Minibinder design review: DUF4911 domain-containing protein

The target is a DUF4911 domain-containing protein.

Target sequence: MGIEGRMDLRDVTVRLWVPRSQVALLVAMVESYESLGVVRIVDAKKALAEIYASPSFLGLLLDLLQDLSREGISVNVLEISR

Starting binder: PKFTERDIRVAERVVELVKEDEDLKKLLSEEDIRLLKRLSARAASLGEIRPEKIVRKLKEYFERYFGQ

In silico complex, binder last:
């Protein structure tokens, strides 16, 4: 899913805050699924990230983020846009 | 909502791989490793996931950011 350019770009962007100390765990969990999403660190100093996902996997992505939050990853979803 | 044997095996394998890696072992506290174990079990319960990929993605992130 990391093909740059014109192919297979995700329609849905999830913007979120995550503490800098927990970004590694967030990336590892999200990107370990074959097609769930790709994480981009928008501003490493501010711990702002975006996750690009297809609409069909958005529900699973949000379920994962909720589970991560319940276990102690301080994810704060700011915006979901198409 | 309890973990299956498969979920537990995934989480245990992730911990084993982290403890075998000298760099990750130094970068993660015991608390971090316990959290990673719980997260890995949750992730396995949600869908197909490989412990080796979890560890690889974790290493890739640290190399990118801690190498500076």
């Amino acid at each position: 899913m990391g093909i740059e350019g014109r192919m297979d770009l995700r329609d849905v962007t999830v913007r979120l805050w995550v503490p800098r100390s927990q970004v590694a765990l967030l990336v590892a969990m999200v990107e370990s699924y074959e097609s769930l999403g790709v994480v981009r660190i928008v501003d490493a100093k501010k711990a702002l990230a975006e996750i690009y996902a297809s609409p069909s996997f958005l529900g699973l992505l949000l379920d994962l983020l909720q589970d991560l939050s319940r276990e102690g990853i301080s994810v704060n979803v700011l915006e979901i846009s198409r | 909502p309890k973990f299956t044997e498969r979920d537990i095996r995934v989480a245990e394998r992730v911990v084993e791989l982290v403890k075998e890696d000298e760099d990750l072992k130094k970068l993660l506290s015991e608390e971090d490793i316990r959290l990673l174990k719980r997260l890995s079990a949750r992730a396995a319960s949600l869908g197909e996931i490989r412990p080796e990929k979890i560890v690889r993605k974790l290493k890739e992130y640290f190399e990118r950011y801690f190498g500076q």

All structures and binding effects here are computed rather than measured.

The first variant changes binder arginine 42 to leucine and leucine 46 to lysine, and is predicted to bind more strongly than the starting design. Leu42 gives up a salt bridge with target Glu71 but still rests against Asp67. Lys46 keeps the packing on target Leu64 and adds salt bridges with Asp63 and Asp67. Lysine plausibly suits this spot by combining a greasy stem with a charged tip. Both mutations carry forward in the new incumbent.

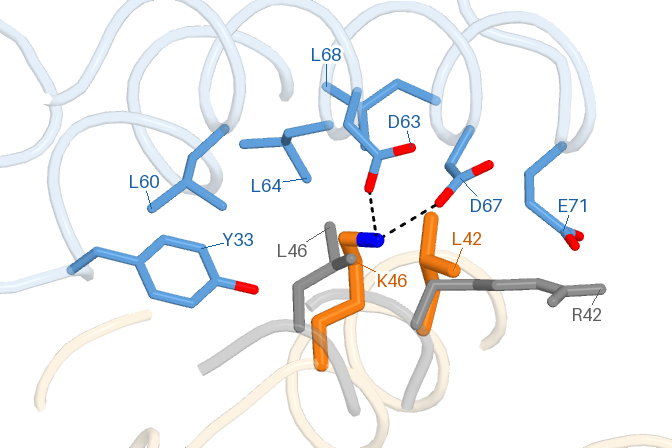
Arginine 42 to leucine and leucine 46 to lysine near target Asp63, Leu64, Asp67 and Glu71, with old side chains gray, new ones orange and target residues blue. Here and below, any dashes link polar atoms that lie close in one sampled model; the text follows the consensus of the predictions, so the two can differ.

With binder isoleucine 49 to proline and lysine 53 to asparagine, the predicted hold on the target loosens sharply. Pro49 still meets target Ser32 and Tyr33, but the short, neutral Asn53 only grazes Ser32 and loses the salt bridge with Glu34. Binder Lys46 also leaves target Asp63 and Leu64, suggesting a wider shift.

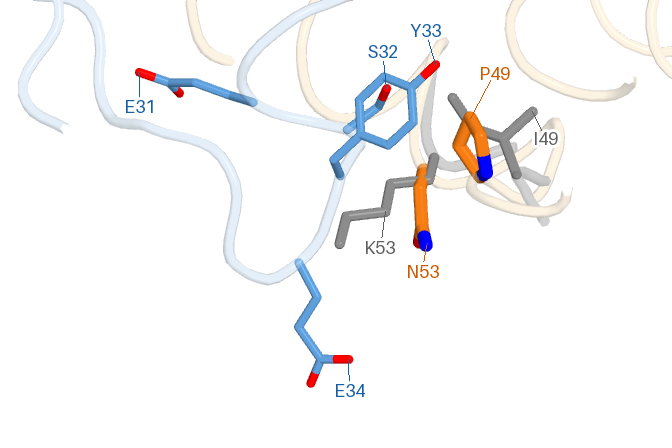
Isoleucine 49 to proline and lysine 53 to asparagine beside target Ser32, Tyr33 and Glu34.

For the binder carrying leucine 35 to isoleucine and phenylalanine 62 to valine, the modelled association is disfavored relative to the incumbent. Ile35 keeps target Leu25 and Gly72 but loses Ile73, and Val62 no longer reaches Ala24. New contacts elsewhere apparently do not offset the thinner hydrophobic cover.

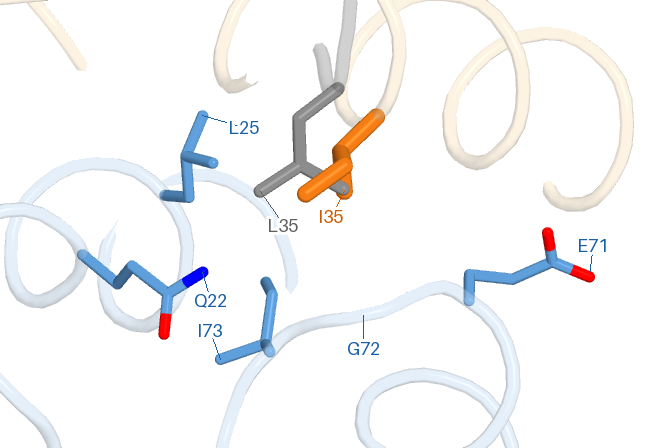
Leucine 35 to isoleucine beside target Leu25, Gly72 and Ile73.

With binder leucine 42 to arginine and tyrosine 61 to valine, the computed association seems to deteriorate greatly. Arg42 recovers its salt bridge with target Glu71 but lies near the like-charged Arg70. Val61 retains target Ala24 and Val27 while losing Val23. Repulsion, the missing ring or both could be responsible.

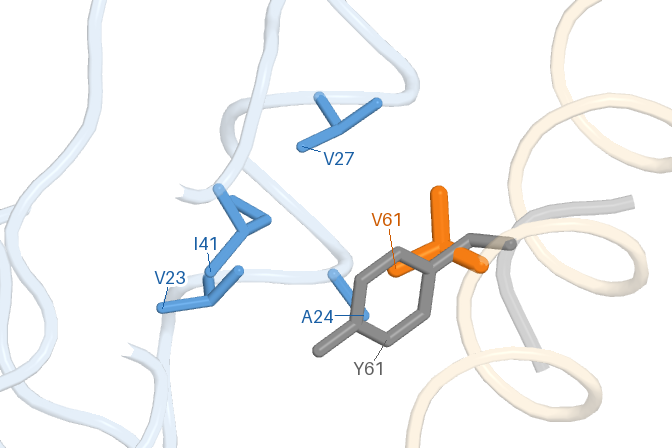
Tyrosine 61 to valine near target Val23, Ala24, Val27 and Ile41.

Checked in silico, binder phenylalanine 3 to leucine with leucine 39 to tyrosine looks like a major downgrade. Neither residue at position 3 holds a steady target contact. Tyr39 keeps the packing on target Leu25, Met29, Leu68, Glu71 and Ile73, and adds hydrogen bonds to the backbone of the last two. These contacts do not explain the drop, though binder Leu35 loses target Leu25, perhaps through crowding.

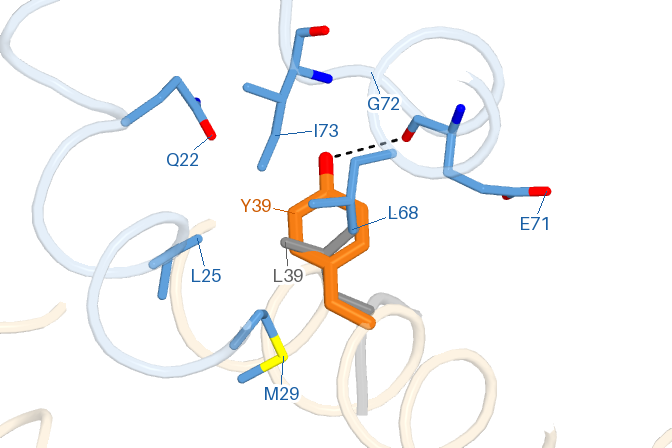
Leucine 39 to tyrosine among target Leu25, Met29, Leu68, Glu71 and Ile73.

The binder with arginine 38 to glutamine and tyrosine 65 to arginine is a predicted hit comparable to the incumbent, which stays. Gln38 loses both the salt bridge and the backbone hydrogen bond to target Glu71. Arg65 leaves target Ile41 and merely brushes Arg20. The original contacts therefore appear dispensable, at least in this combination.

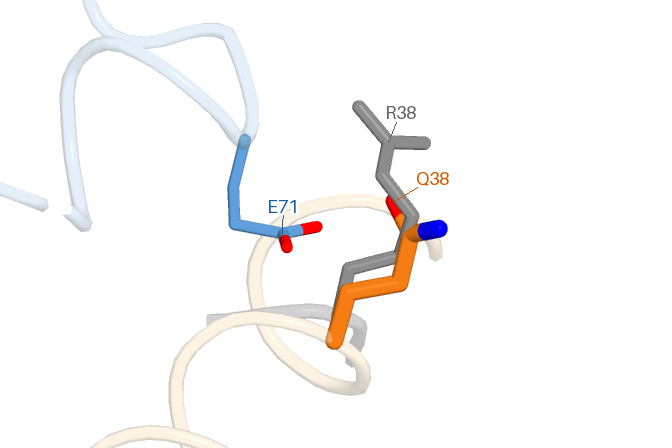
Arginine 38 to glutamine beside target Glu71.

With binder lysine 53 to phenylalanine and tyrosine 65 to tryptophan, the modelled hold loosens. Phe53 still lies against target Ser32 but cannot pair with Glu34, and Trp65 moves from target Ile41 to Ala44. An aromatic ring may be a poor match for the polar surface facing position 53.

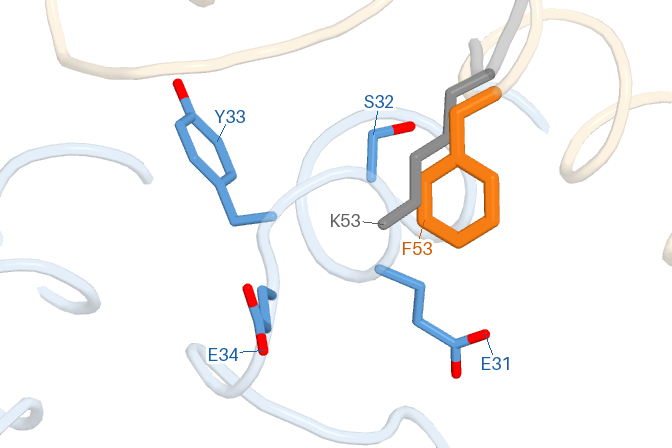
Lysine 53 to phenylalanine near target Glu31, Ser32 and Glu34.

For the binder carrying lysine 57 to asparagine and leucine 58 to isoleucine, the predicted association is heavily disfavored. Asn57 gains a hydrogen bond to target Ser32 but loses Glu31. Ile58 keeps only target Ala28, dropping Ala24 and Leu25. Binder Lys46 and Lys53 each lose a salt bridge too, so reduced reach on this helix may unsettle the whole interface.

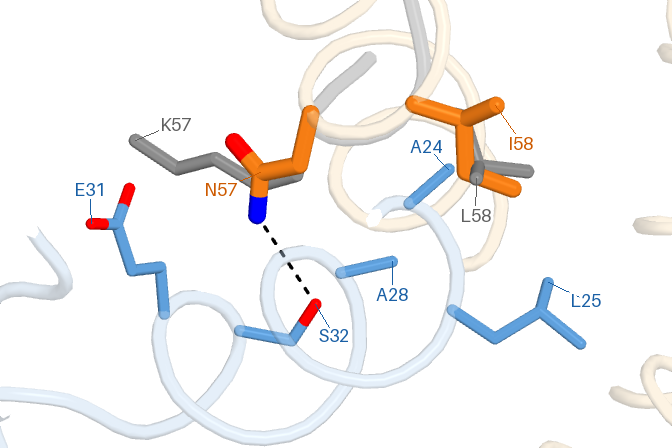
Lysine 57 to asparagine and leucine 58 to isoleucine near target Ala24, Leu25, Ala28, Glu31 and Ser32.

With binder leucine 36 to phenylalanine and leucine 39 to tryptophan, the computed association seems to deteriorate severely. No reliable bound arrangement emerges, so the new contacts are unknown. Both leucines sit against target Leu25 in the incumbent, and two large rings may not fit there.

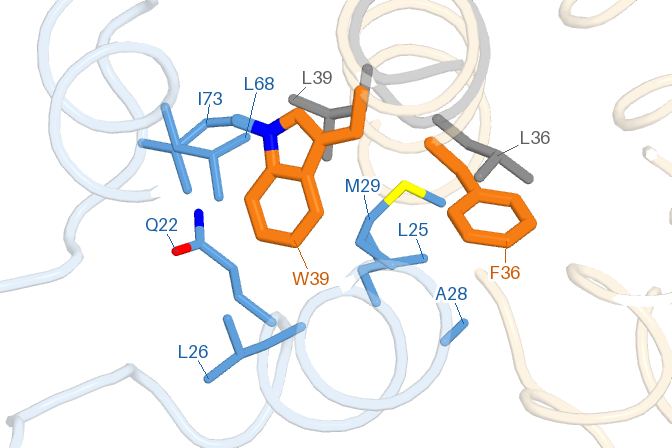
Leucine 36 to phenylalanine and leucine 39 to tryptophan near target Leu25, Met29, Leu68 and Ile73.

In the model, binder isoleucine 49 to leucine with leucine 58 to glycine looks like a steep downgrade. Again the binder's placement is uncertain. Ile49 normally covers target Ser32 and Tyr33, while Leu58 covers Ala24, Leu25 and Ala28. Glycine removes the latter side chain and tends to destabilize helices, making it the likelier cause.

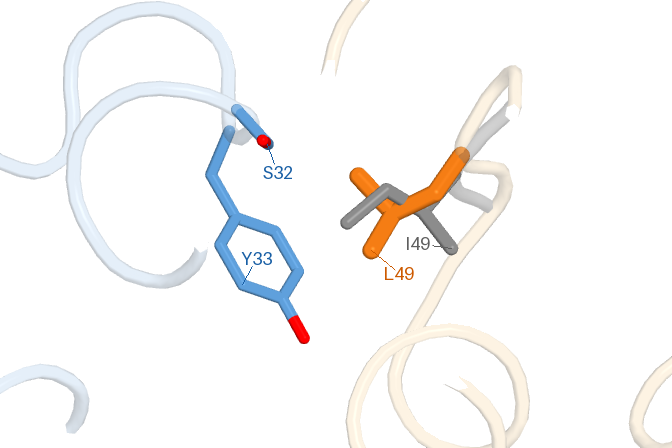
Isoleucine 49 to leucine beside target Ser32 and Tyr33.

The binder with alanine 43 to aspartate and isoleucine 49 to tryptophan is predicted to be a far weaker hit. Asp43 hydrogen-bonds to target Tyr33 but puts a charge against the nonpolar Met29, which is probably costly. Trp49 finds no lasting contact, abandoning target Ser32 and Tyr33.

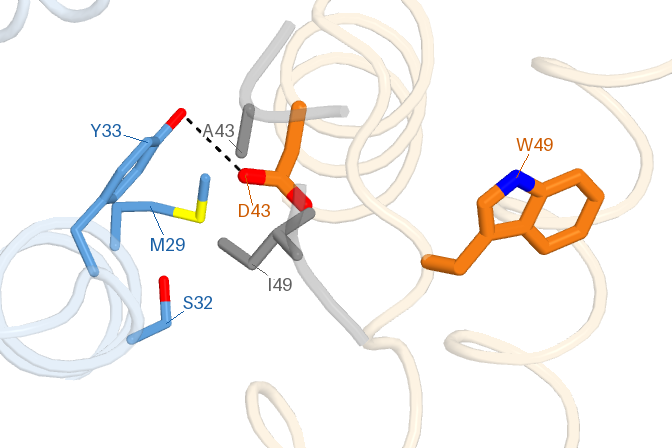
Alanine 43 to aspartate and isoleucine 49 to tryptophan near target Met29, Ser32 and Tyr33.

With binder leucine 36 to asparagine and tyrosine 65 to phenylalanine, the predicted hold loosens greatly. Asn36 still touches target Leu25, but offers a polar amide to a hydrocarbon side chain. Phe65 loses target Ile41. Since an earlier variant loses that contact at no evident cost, Asn36 is the stronger suspect.

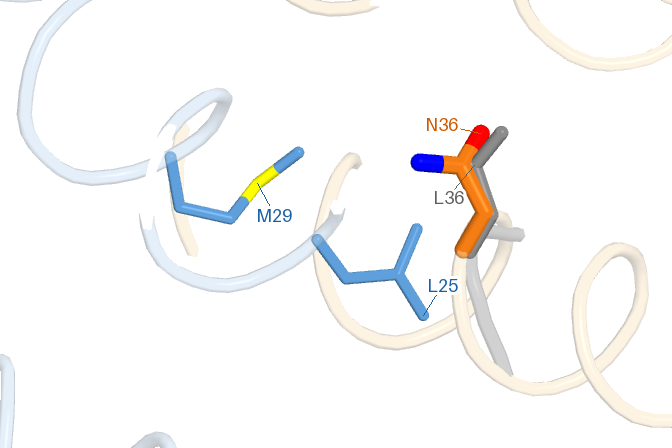
Leucine 36 to asparagine near target Leu25 and Met29.

For the binder carrying phenylalanine 3 to tyrosine and lysine 53 to arginine, the modelled association is favored over the incumbent. Tyr3 just reaches target Glu71. Arg53 still packs on target Ser32 and trades the Glu34 salt bridge for hydrogen bonds to the backbone of Glu31 and Ser32. Its guanidinium can donate several such bonds, which may explain the gain, although neither mutation is tested alone. Both carry forward.

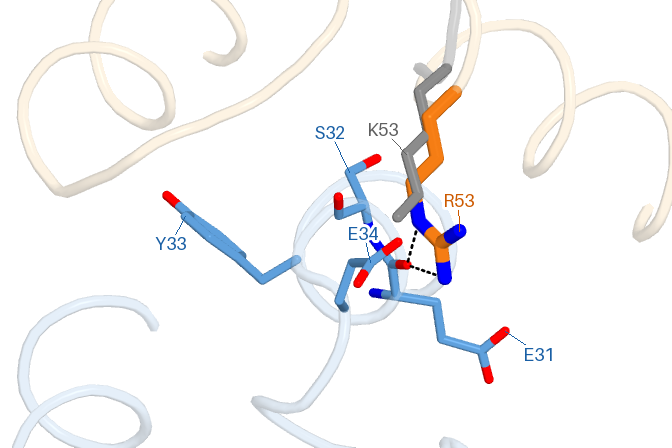
Lysine 53 to arginine beside target Glu31, Ser32 and Glu34.

With binder alanine 11 to glycine and leucine 42 to phenylalanine, the computed association seems to deteriorate sharply. Position 11 has no steady target contact either way, but glycine could weaken the binder's first helix. Phe42 keeps target Asp67 and swaps Leu68 for Leu64, which binder Lys46 loses, suggesting that the ring displaces its neighbor.

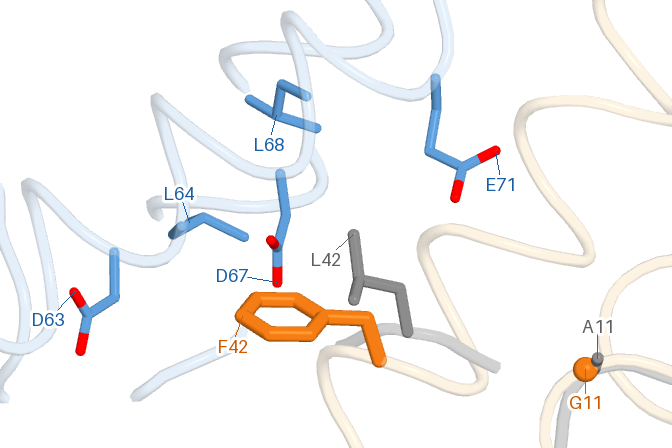
Alanine 11 to glycine and leucine 42 to phenylalanine, with target Leu64, Asp67 and Leu68.

Checked computationally, binder alanine 43 to valine with isoleucine 49 to valine looks like an upgrade. Val43 preserves the packing and backbone hydrogen bond with target Tyr33 and also reaches Met29, which binder Ile54 no longer touches. Val49 retains target Ser32 and Tyr33. Enlarging one nonpolar side chain while trimming the other may give a closer fit. Both mutations join the incumbent.

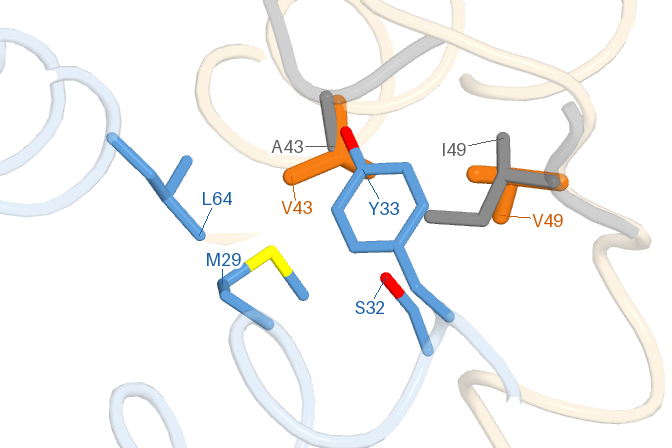
Alanine 43 to valine and isoleucine 49 to valine near target Met29, Ser32 and Tyr33.

The binder with aspartate 32 to glutamate and arginine 38 to tyrosine is a much weaker predicted hit. Glu32 loses a glancing contact with target Leu25, Tyr38 loses both bonds to target Glu71, and binder Leu39 also parts from Glu71. An earlier variant tolerates glutamine at 38, so the missing bonds alone are unlikely to explain the drop.

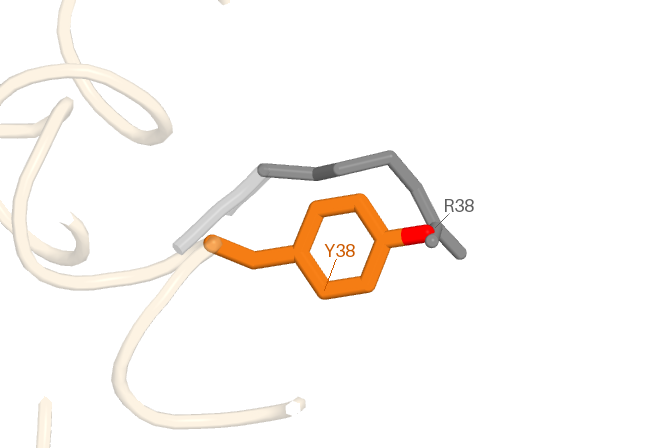
Arginine 38 to tyrosine, with the old binder laid onto the new pose and no target residue close enough to draw.

With binder glycine 47 to serine and tyrosine 61 to isoleucine, the modelled hold loosens substantially. Ser47, in a loop, presses more closely on target Tyr33, while binder Val43 loses its hydrogen bond to that residue and Val49 its packing. Ile61 keeps target Ala24 but exchanges Val23 and Ile41 for Val27 and Ala28. Either a rearranged loop or the lost ring could account for the result.

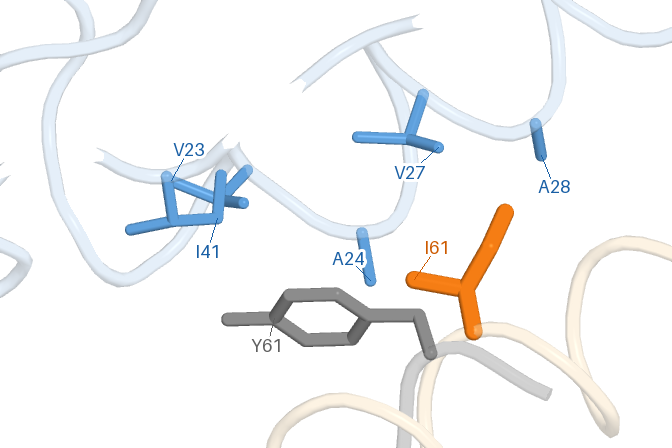
Tyrosine 61 to isoleucine among target Val23, Ala24, Val27, Ala28 and Ile41.

The best design overall carries Tyr3, Leu42, Val43, Lys46, Val49 and Arg53. It is predicted to bind far more strongly than the start, with a confidently modelled interface.

Final binder: PKYTERDIRVAERVVELVKEDEDLKKLLSEEDIRLLKRLSALVASKGEVRPERIVRKLKEYFERYFGQ

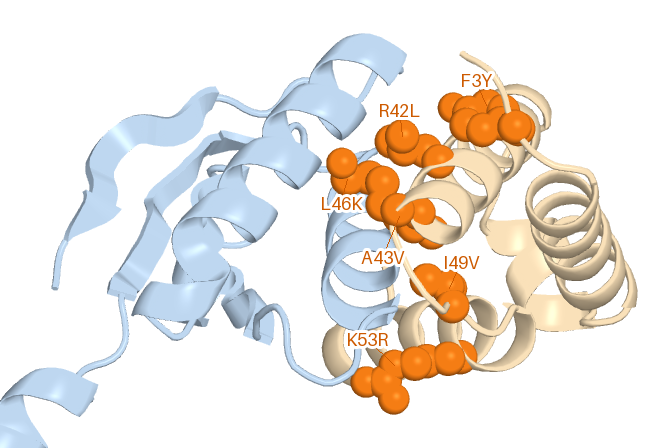
The final complex, with the target pale blue, the binder pale orange and side chains that differ from the start as orange spheres.

Because every variant pairs two mutations, preferences at single positions remain inferences. The predictions favor a hydrophobic center of moderate size on the binder's third and fourth helices. Leucines at binder 35, 36 and 39 cover target Leu25, with Leu39 also reaching Met29 and Ile73, and binder Leu42 meets target Asp67 and Leu68. Valines at binder 43 and 49 suit target Tyr33. Binder Leu58 and the rings of Tyr61 and Phe62 cover the target surface around Ala24.

At the polar rim, the predictions favor long, positive side chains: binder Lys46 for target Asp63 and Asp67, Arg53 for the backbone of Glu31 and Ser32, and Lys57 for Glu31. Binder positions 38 and 65 appear less critical, though not every replacement is tolerated. The models argue against aromatics at binder 36, 39, 42 and 49, polar groups at 36 and 43, glycine within helices, and smaller side chains at 58, 61 and 62. Extra hydrogen bonds do not appear to compensate for disturbed packing.